# Designing a minibinder against a HicA family toxin

The target is a type II toxin-antitoxin system HicA family toxin from Calditrichota, or possibly one domain of it.

Target sequence: MPESAVTRIPRIEHRKVLKAFRALGYSEDLNTPDITVLRQNAFPFRRITIPNNPAISTELIRLYLLDLKIDFEVFYNFLEAEKP

Starting binder sequence: SLLELLKKAVENPDDAKKTAKEIKKIVEKEDAEELYAEYRLFVADRILNDPDASEKKKKGMIKKLENLLKRLKNKPSDFSFLEKFAKAVIKRLQ

The predicted pose of the binder on its target:
Amino acid sequence: MPESAVTRIPRIEHRKVLKAFRALGYSEDLNTPDITVLRQNAFPFRRITIPNNPAISTELIRLYLLDLKIDFEVFYNFLEAEKP
Amino acid sequence: SLLELLKKAVENPDDAKKTAKEIKKIVEKEDAEELYAEYRLFVADRILNDPDASEKKKKGMIKKLENLLKRLKNKPSDFSFLEKFAKAVIKRLQ
Repeated sequence: MPESAVTRIPRIEHRKVLKAFRALGYSEDLNTPDITVLRQNAFPFRRITIPNNPAISTELIRLYLLDLKIDFEVFYNFLEAEKP
Repeated sequence: SLLELLKKAVENPDDAKKTAKEIKKIVEKEDAEELYAEYRLFVADRILNDPDASEKKKKGMIKKLENLLKRLKNKPSDFSFLEKFAKAVIKRLQ
């Protein structure tokens, strides 16, 4: 059986990703057609670069969260909280 | 698991190629290519935002991203968003 159909990487809408990071204390530092740069509002003022594709790989997000030491469950809760 | 491989890659950047090969064994080929590109771009973004990053480290990363762009252009899948992302990161590294 083809493994590719079984192991697809989930995607998250770009605007939900930005809203979740804003809730975590980030602000947009730079916006271009291709990227959005988010910057922490407080020390150490770290920056992350988010691609502006409509659906962002959860694995890219996990890489940022691991590096920023943000629990994925905390981030996920902000994704769900942004629903009406 | 994929998450454990990602943690390993973040904690041991010198093993990134080995970790990427392991990831290619467990995810769809298109997703593996995407994840490889995303990992490279993540590392590049960390270098971009590291005030202690050497010029040699930045130049090395630019070279890796240029090679990534060539690889993405030669794939049958549409990686245009990742190509745009890579070009933007290269510009900021310079």

Every structure and binding outcome here is a prediction from a modeled, scored interface, and none is measured.

## The central helix and its flanks

What do the binder substitutions D31E and F85Y do together?

Result: They are predicted to weaken binding, so the starting design remains the current lead. On helix 3, the binder's central helix, D31 forms salt bridges with target R8 and R11 and a hydrogen bond to the backbone of target I9. E31 loses all of these. On helix 5, Y85 keeps the old packing and adds hydrogen bonds to target Y64 and the T49 backbone, apparently too little to compensate.

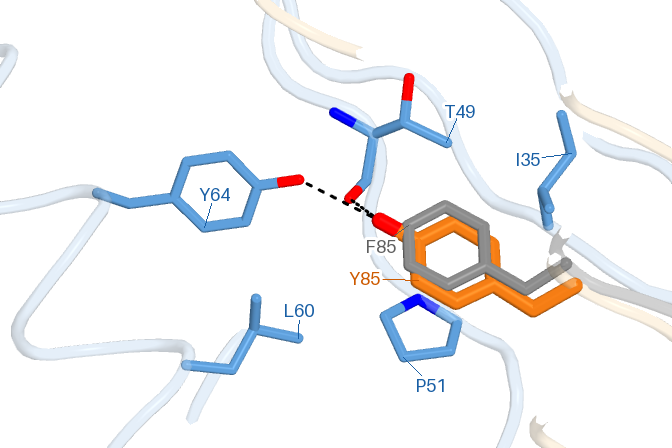
F85Y near target I35, T49, P51 and Y64, with the old side chain gray, the new one orange and target residues blue. In every panel, a dashed line is a polar contact in that particular model; the discussion ignores those that don't recur across predictions.

How does helix 3 respond to L35G, Y39L, D45L and R46K?

Result: The variant is far inferior by the score. It has no reliable modeled placement, so only the old contacts offer clues. Binder L35 rests against target I9 and E59, and Y39 against target L63. Binder D45 hydrogen-bonds to target T49 and Y64, which a leucine side chain cannot do, while binder R46 pairs with target D67.

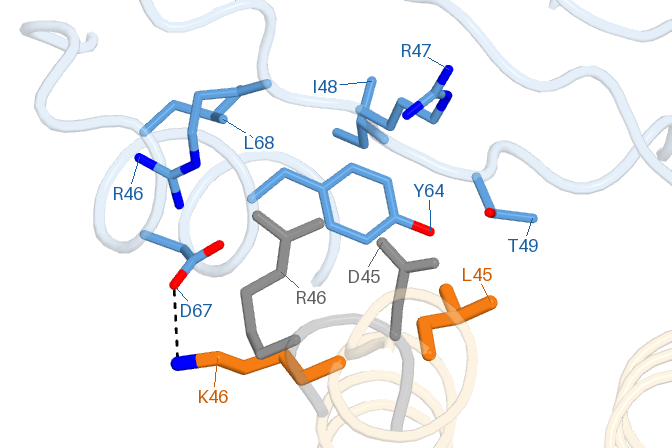
D45L and R46K beside target R47, T49, Y64 and D67.

What follows from E38Q and R46S on the same helix?

Result: Binding is predicted to weaken sharply, and the binder's position becomes uncertain. In the current lead, E38 hydrogen-bonds to target S57 and R46 forms a salt bridge with target D67. Both binder charges disappear, and either loss could matter.

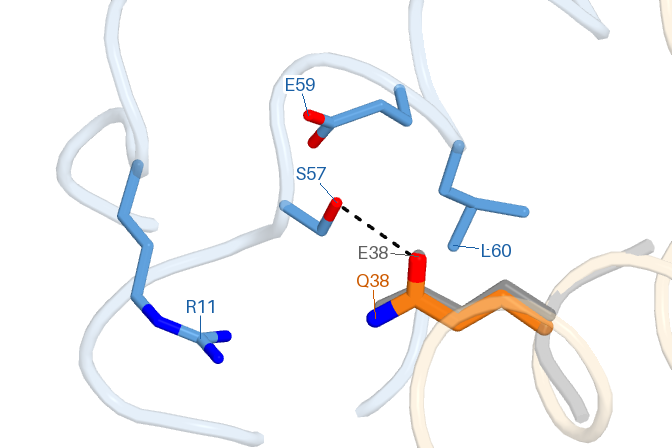
E38Q with target R11, S57, E59 and L60.

How do T19V, E28P, F85M and R92M fare?

Result: They are predicted to stabilize the complex, and all four enter the current lead. In a binder loop, P28 gives up a salt bridge to target R8 but lies against V6 and R8. On helix 5, M85 preserves contact with target I35, T49 and P51, and M92 settles onto I35, which arginine only grazed. Binder V19, on helix 2, makes no lasting contact. Added nonpolar packing may outweigh the lost polar contacts, including binder D31's bridge to target R11, but no single substitution can be credited.

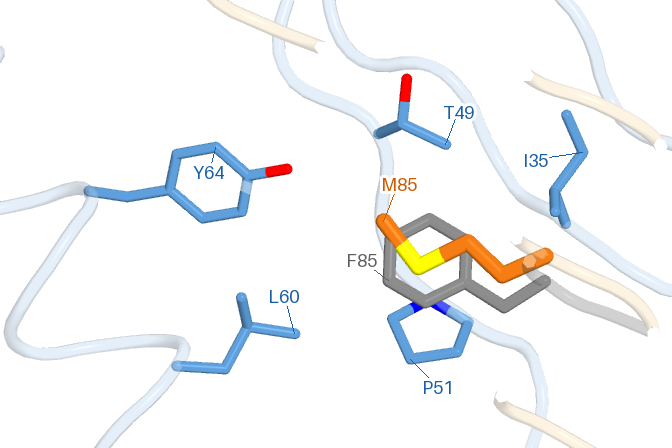
F85M among target I35, T49 and P51.

What happens with V27M and P28F in the loop, plus E34T and R46Q on helix 3?

Result: The complex is predicted to be strongly destabilized. Binder M27 reaches target I9, and F28 shifts from target V6 and R8 to T7. Binder T34 loses the salt bridge to target R11, while Q46 offers target D67 only a hydrogen bond. The missing charge pairs are a plausible cause.

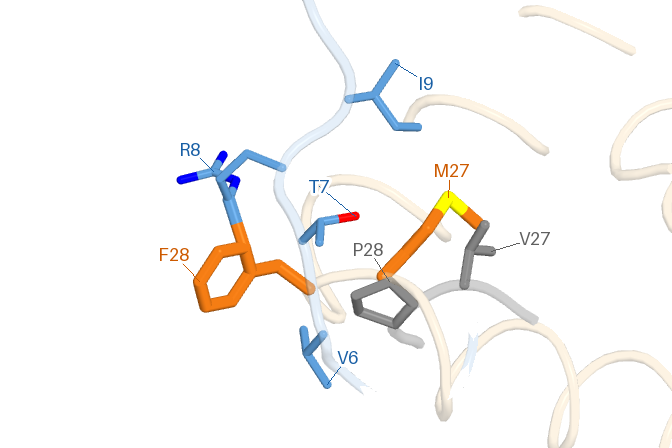
P28F and V27M alongside target V6, T7, R8 and I9.

## Around the target's helix

What is the effect of P28K with F42W?

Result: This pair is predicted to weaken binding greatly. Binder K28 replaces proline's packing with a positive charge near target R8, which probably repels it. On helix 3, W42 retains contact with target L63, Y64 and D67 and adds a hydrogen bond to the L63 backbone, though its bulk could carry a cost.

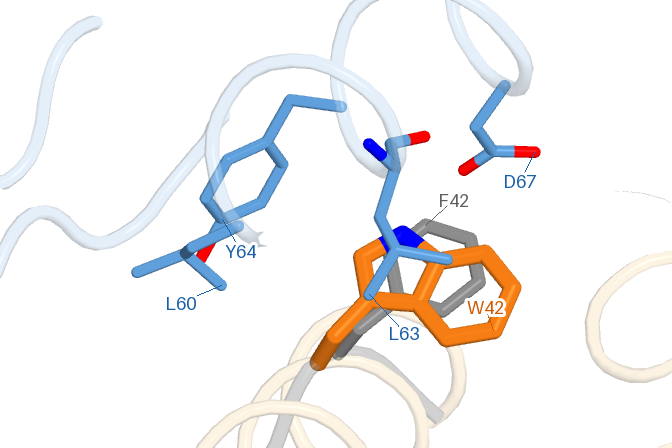
F42W against target L60, L63, Y64 and D67.

Where do K7V, D31N, F42L and D45E leave the design?

Result: It falls far below the current lead by the score. Binder V7, on helix 1, still meets target L66, N31 still meets target I9, and L42 keeps phenylalanine's partners. Binder E45 holds a hydrogen bond to target T49 but leaves I48, suggesting that the longer acid fits poorly. Binder V10 and Y39 also lose packing on the target helix, so the cause is unsettled.

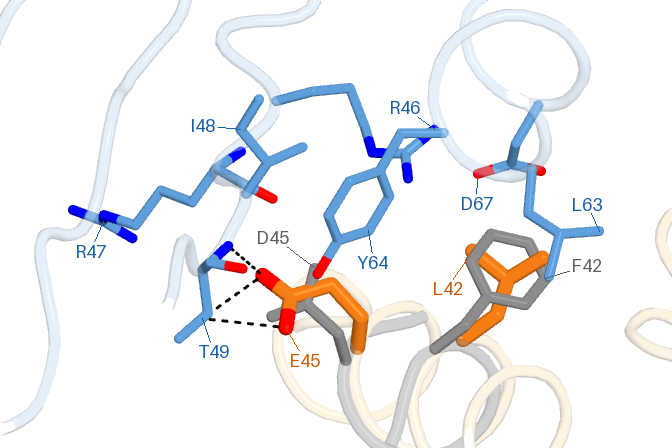
D45E and F42L with target I48, T49, L63 and Y64.

Do the larger aromatics of L6F and V27W change anything?

Result: Predicted binding is about the same, and neither is kept. On helix 1, L6 touches target E59, R62 and L63, whereas F6 touches only L63. In the loop, W27 spreads over target T7, R8 and I9, where valine made little contact. Gain and loss may cancel.

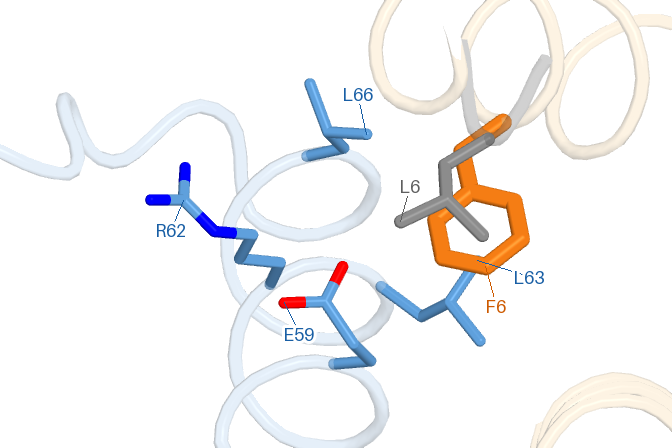
L6F next to target E59, R62, L63 and L66.

What comes of reversing two binder charges with D52K and K87E?

Result: The variant is predicted to strengthen binding and becomes the current lead. Neither loop position 52 nor position 87 on helix 5 contacts the target consistently, before or after. Binder V10 gains packing against target L63, but the contacts do not explain how these substitutions help.

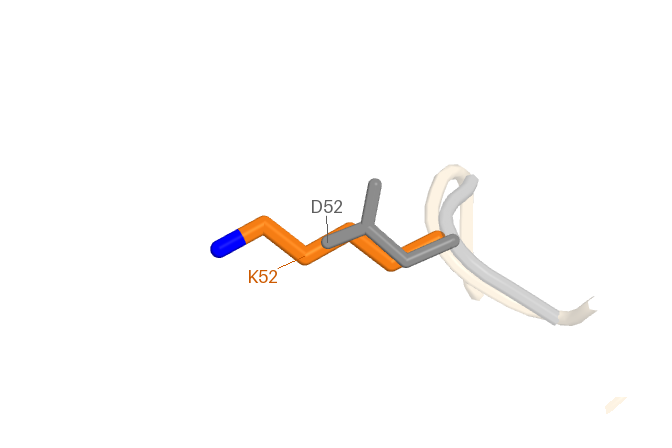
D52K on the binder, with no target residue near enough to draw.

## The patches under helices 1 and 5

How does the binder take L6I, V10I, F81K and M85N?

Result: A large destabilization of the complex is predicted. On helix 1, I6 and I10 each retain only target L63, giving up E59, R62, L66 and D67 between them. On helix 5, K81 keeps target P54 but loses N52 and N53, and N85 keeps target P51 but loses I35 and T49. Thinner packing on both flanks is the likely explanation.

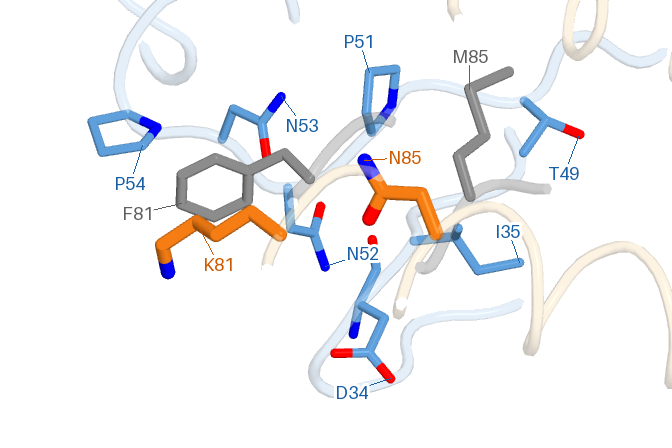
M85N and F81K near target I35, T49, P51, N53 and P54.

What if two side chains are shortened through E38D and F81A?

Result: The variant is much inferior by the score. Binder D38 still touches target L60 but no longer hydrogen-bonds to S57, suggesting that reach matters even when charge is conserved. Binder A81 only brushes target N53, where phenylalanine covered N52, N53 and P54. Both losses may contribute.

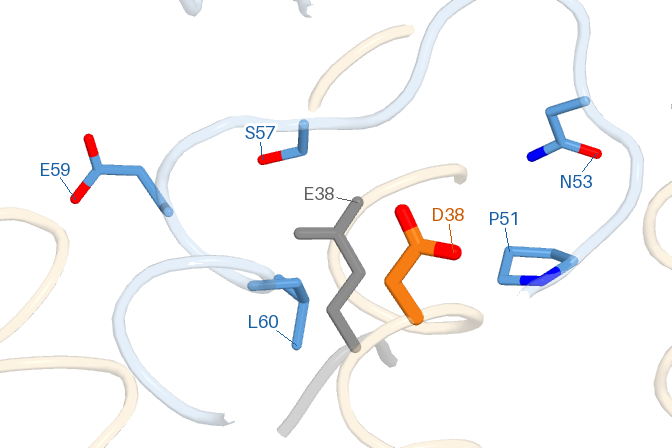
E38D beside target S57, E59 and L60.

What do L6Q, V10I, D31T and R46F produce?

Result: They are predicted to weaken binding severely, with no dependable bound arrangement to inspect. In the current lead, L6 and V10 cover the target helix around L63, and D31 lies against target R8 and I9. Those contacts may suffer, and phenylalanine cannot reproduce binder R46's salt bridge to target D67.

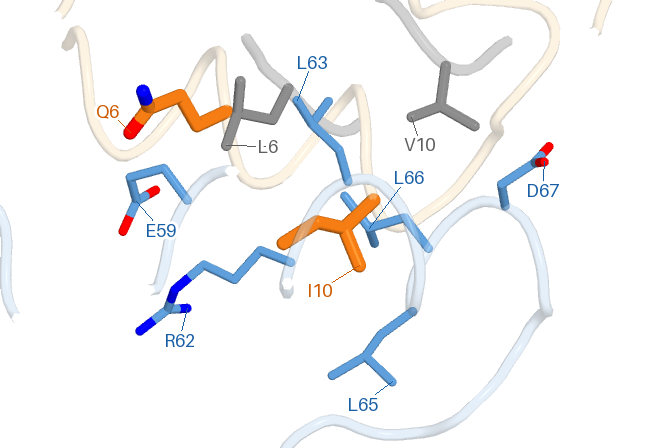
V10I and L6Q, overlaid on the earlier design's pose, with target E59, R62, L63 and L66.

How does helix 5 fare with F81W and M85Y?

Result: The score is essentially unchanged, and the current lead stays. Binder W81 covers target P51 and N53 in place of N52 through P54. Binder Y85 trades packing on target I35 and T49 for L60, keeps P51 and hydrogen-bonds to the T49 backbone. This patch appears to accept large rings, which hints that D31E was the costlier change when tyrosine first appeared here.

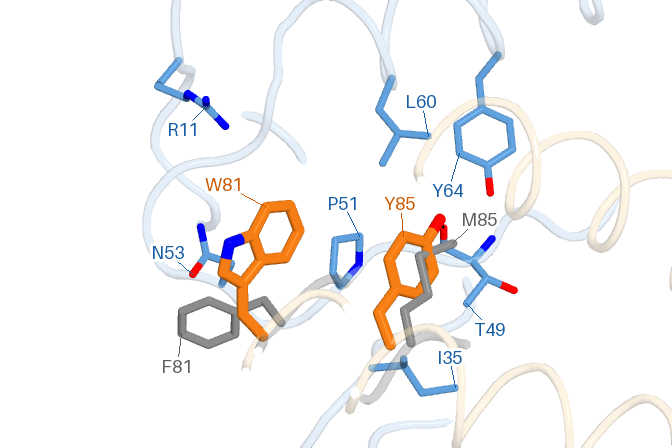
M85Y and F81W among target T49, P51, N53 and L60.

What happens when V10A is paired with V89F?

Result: The pair is predicted to destabilize the complex substantially. Binder A10 loses valine's hold on target L63, L66 and D67. On helix 5, F89 makes fuller contact with target T49, but binder M92 leaves target I35 and binder N49 loses its hydrogen bond to the target R47 backbone. A gap on one flank and crowding on the other could account for this.

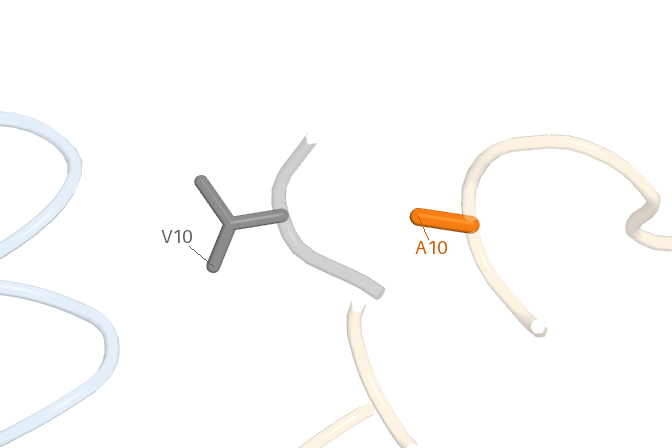
V10A, with the old binder overlaid on the new pose and no target residue close enough to draw.

## Where the target's helix and strand meet the binder

What does exchanging leucine and phenylalanine through L6F and F42L do?

Result: Predicted stability hardly moves, and the pair is not carried forward. Binder F6 again keeps only target L63, while L42 meets target L63, Y64 and D67 just as phenylalanine does. A ring at position 42 therefore seems dispensable, and the earlier setback involving F42L more likely arose from its companions.

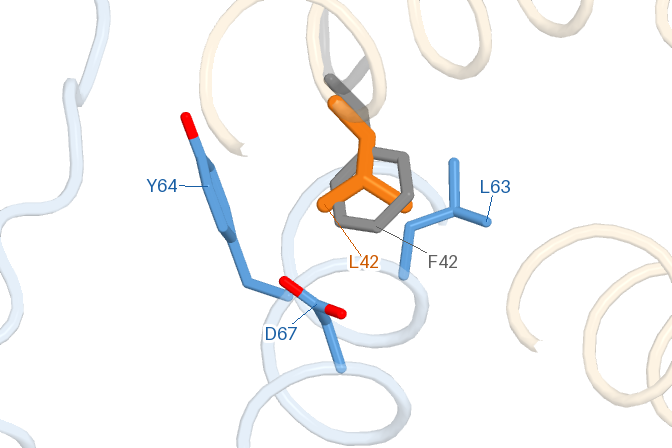
F42L facing target L63, Y64 and D67.

How do the neighboring substitutions E38M and Y39W turn out?

Result: Much weaker binding is predicted. Binder M38 lies against target S57 and L60 but lacks glutamate's hydrogen bond to S57. Binder W39, despite its size, loses tyrosine's contact with target L63 and finds no steady replacement. Extra hydrophobic surface seems a poor substitute for these specific contacts.

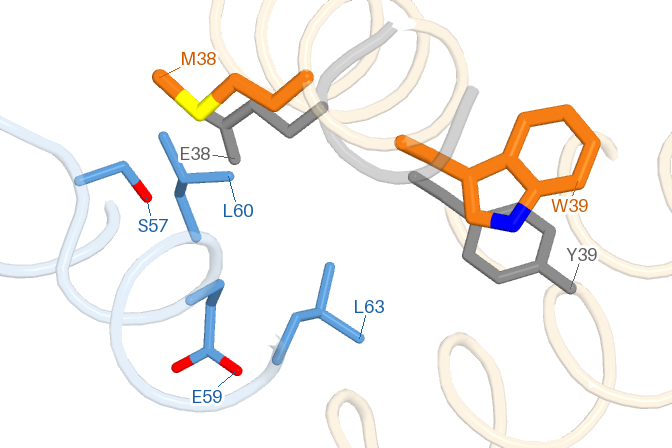
E38M and Y39W near target S57, L60 and L63.

What is the outcome of placing rings on helix 3 with D45F and N49Y?

Result: By the score, the variant is far inferior. Binder D45 hydrogen-bonds to target Y64 and to both the side chain and backbone of T49, whereas F45 merely rests against them. Binder Y49 gains a hydrogen bond to target T49 but gives up asparagine's bond to the target R47 backbone. This strand appears to prefer short polar partners.

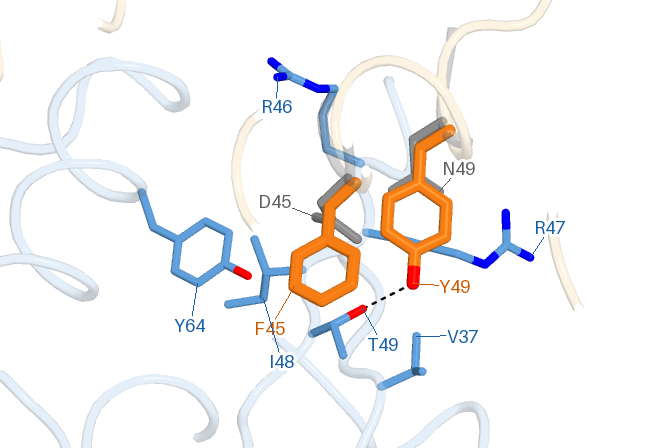
D45F and N49Y beside target R47, I48, T49 and Y64.

What do L3T, L35R, D45L and R46H do in combination?

Result: They are predicted to destabilize the complex greatly, and the new contacts cannot be read with confidence. Binder L3 only skims target R62, and L35 sits against target E59. The larger costs may be the loss of binder D45's hydrogen bonds and of binder R46's charge pairing with target D67, since histidine is mostly neutral.

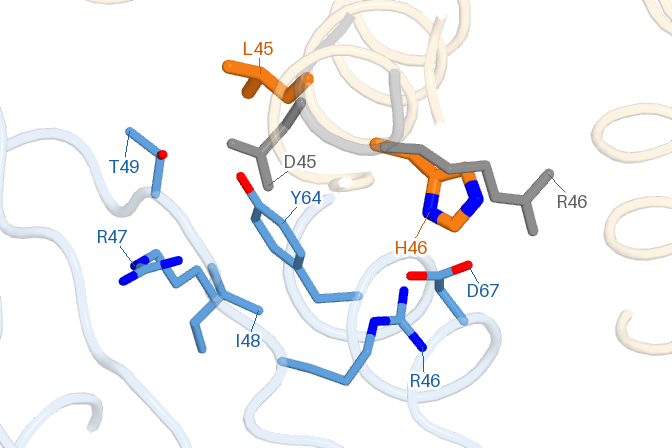
D45L and R46H with target R47, T49, Y64 and D67.

What follows when F42Y and M85N add polar groups?

Result: A large loss of binding strength is predicted. Binder Y42 keeps its packing and adds a hydrogen bond to target D67. Binder N85 again loses target I35 and T49, and binder F81 slips away from target N52. The recurring loss of packing makes M85N a suspect, although it is never tested alone.

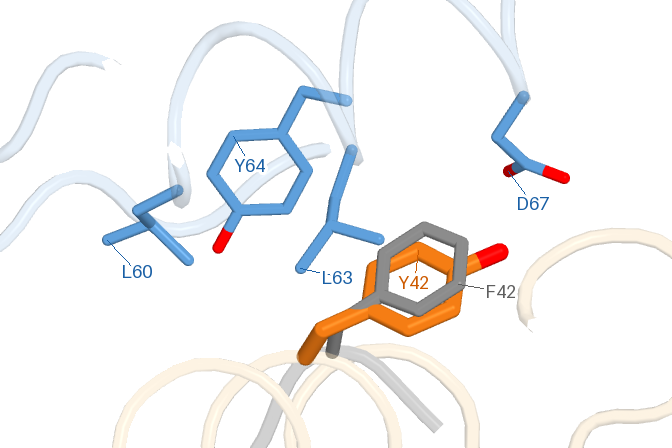
F42Y alongside target L60, L63, Y64 and D67.

## The whole interface

The best design overall carries T19V, E28P, F85M and R92M together with D52K and K87E. It is predicted to bind more strongly than the starting design, and its interface is modeled with confidence.

Final binder sequence: SLLELLKKAVENPDDAKKVAKEIKKIVPKEDAEELYAEYRLFVADRILNDPKASEKKKKGMIKKLENLLKRLKNKPSDFSFLEKMAEAVIKMLQ

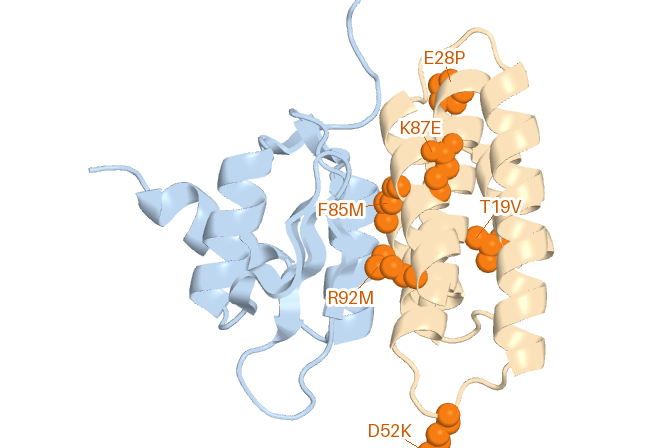
The whole final complex, with the target pale blue, the binder pale orange and side chains that differ from the start as orange spheres.

The predictions favor a central helix with closely matched polar side chains. Binder D45 supplies a short acid for target T49 and Y64, E38 a longer acid for target S57, and R46 a positive partner for target D67. Every variant altering one of these is far inferior by the score, although each carries other substitutions too. Binder E34 and N49 add a salt bridge to target R11 and a hydrogen bond to the target R47 backbone, respectively.

Around this center, the predictions favor hydrophobic coverage. Binder L6, V10, Y39 and F42 surround target L63, with phenylalanine at 6 and leucine at 42 tolerated together. Binder position 81 suits an aromatic ring against the target loop around N53, and position 85 suits methionine or an aromatic residue near target P51. Binder M92 extends that coverage to target I35 and V37.

The predictions argue against small or strongly polar side chains at binder positions 81 and 85, a smaller one at 10, and a positive charge beside target R8. Most consistently, they favor keeping the hydrogen bonds and charge pairing of binder E38, D45 and R46 over trading them for bulk.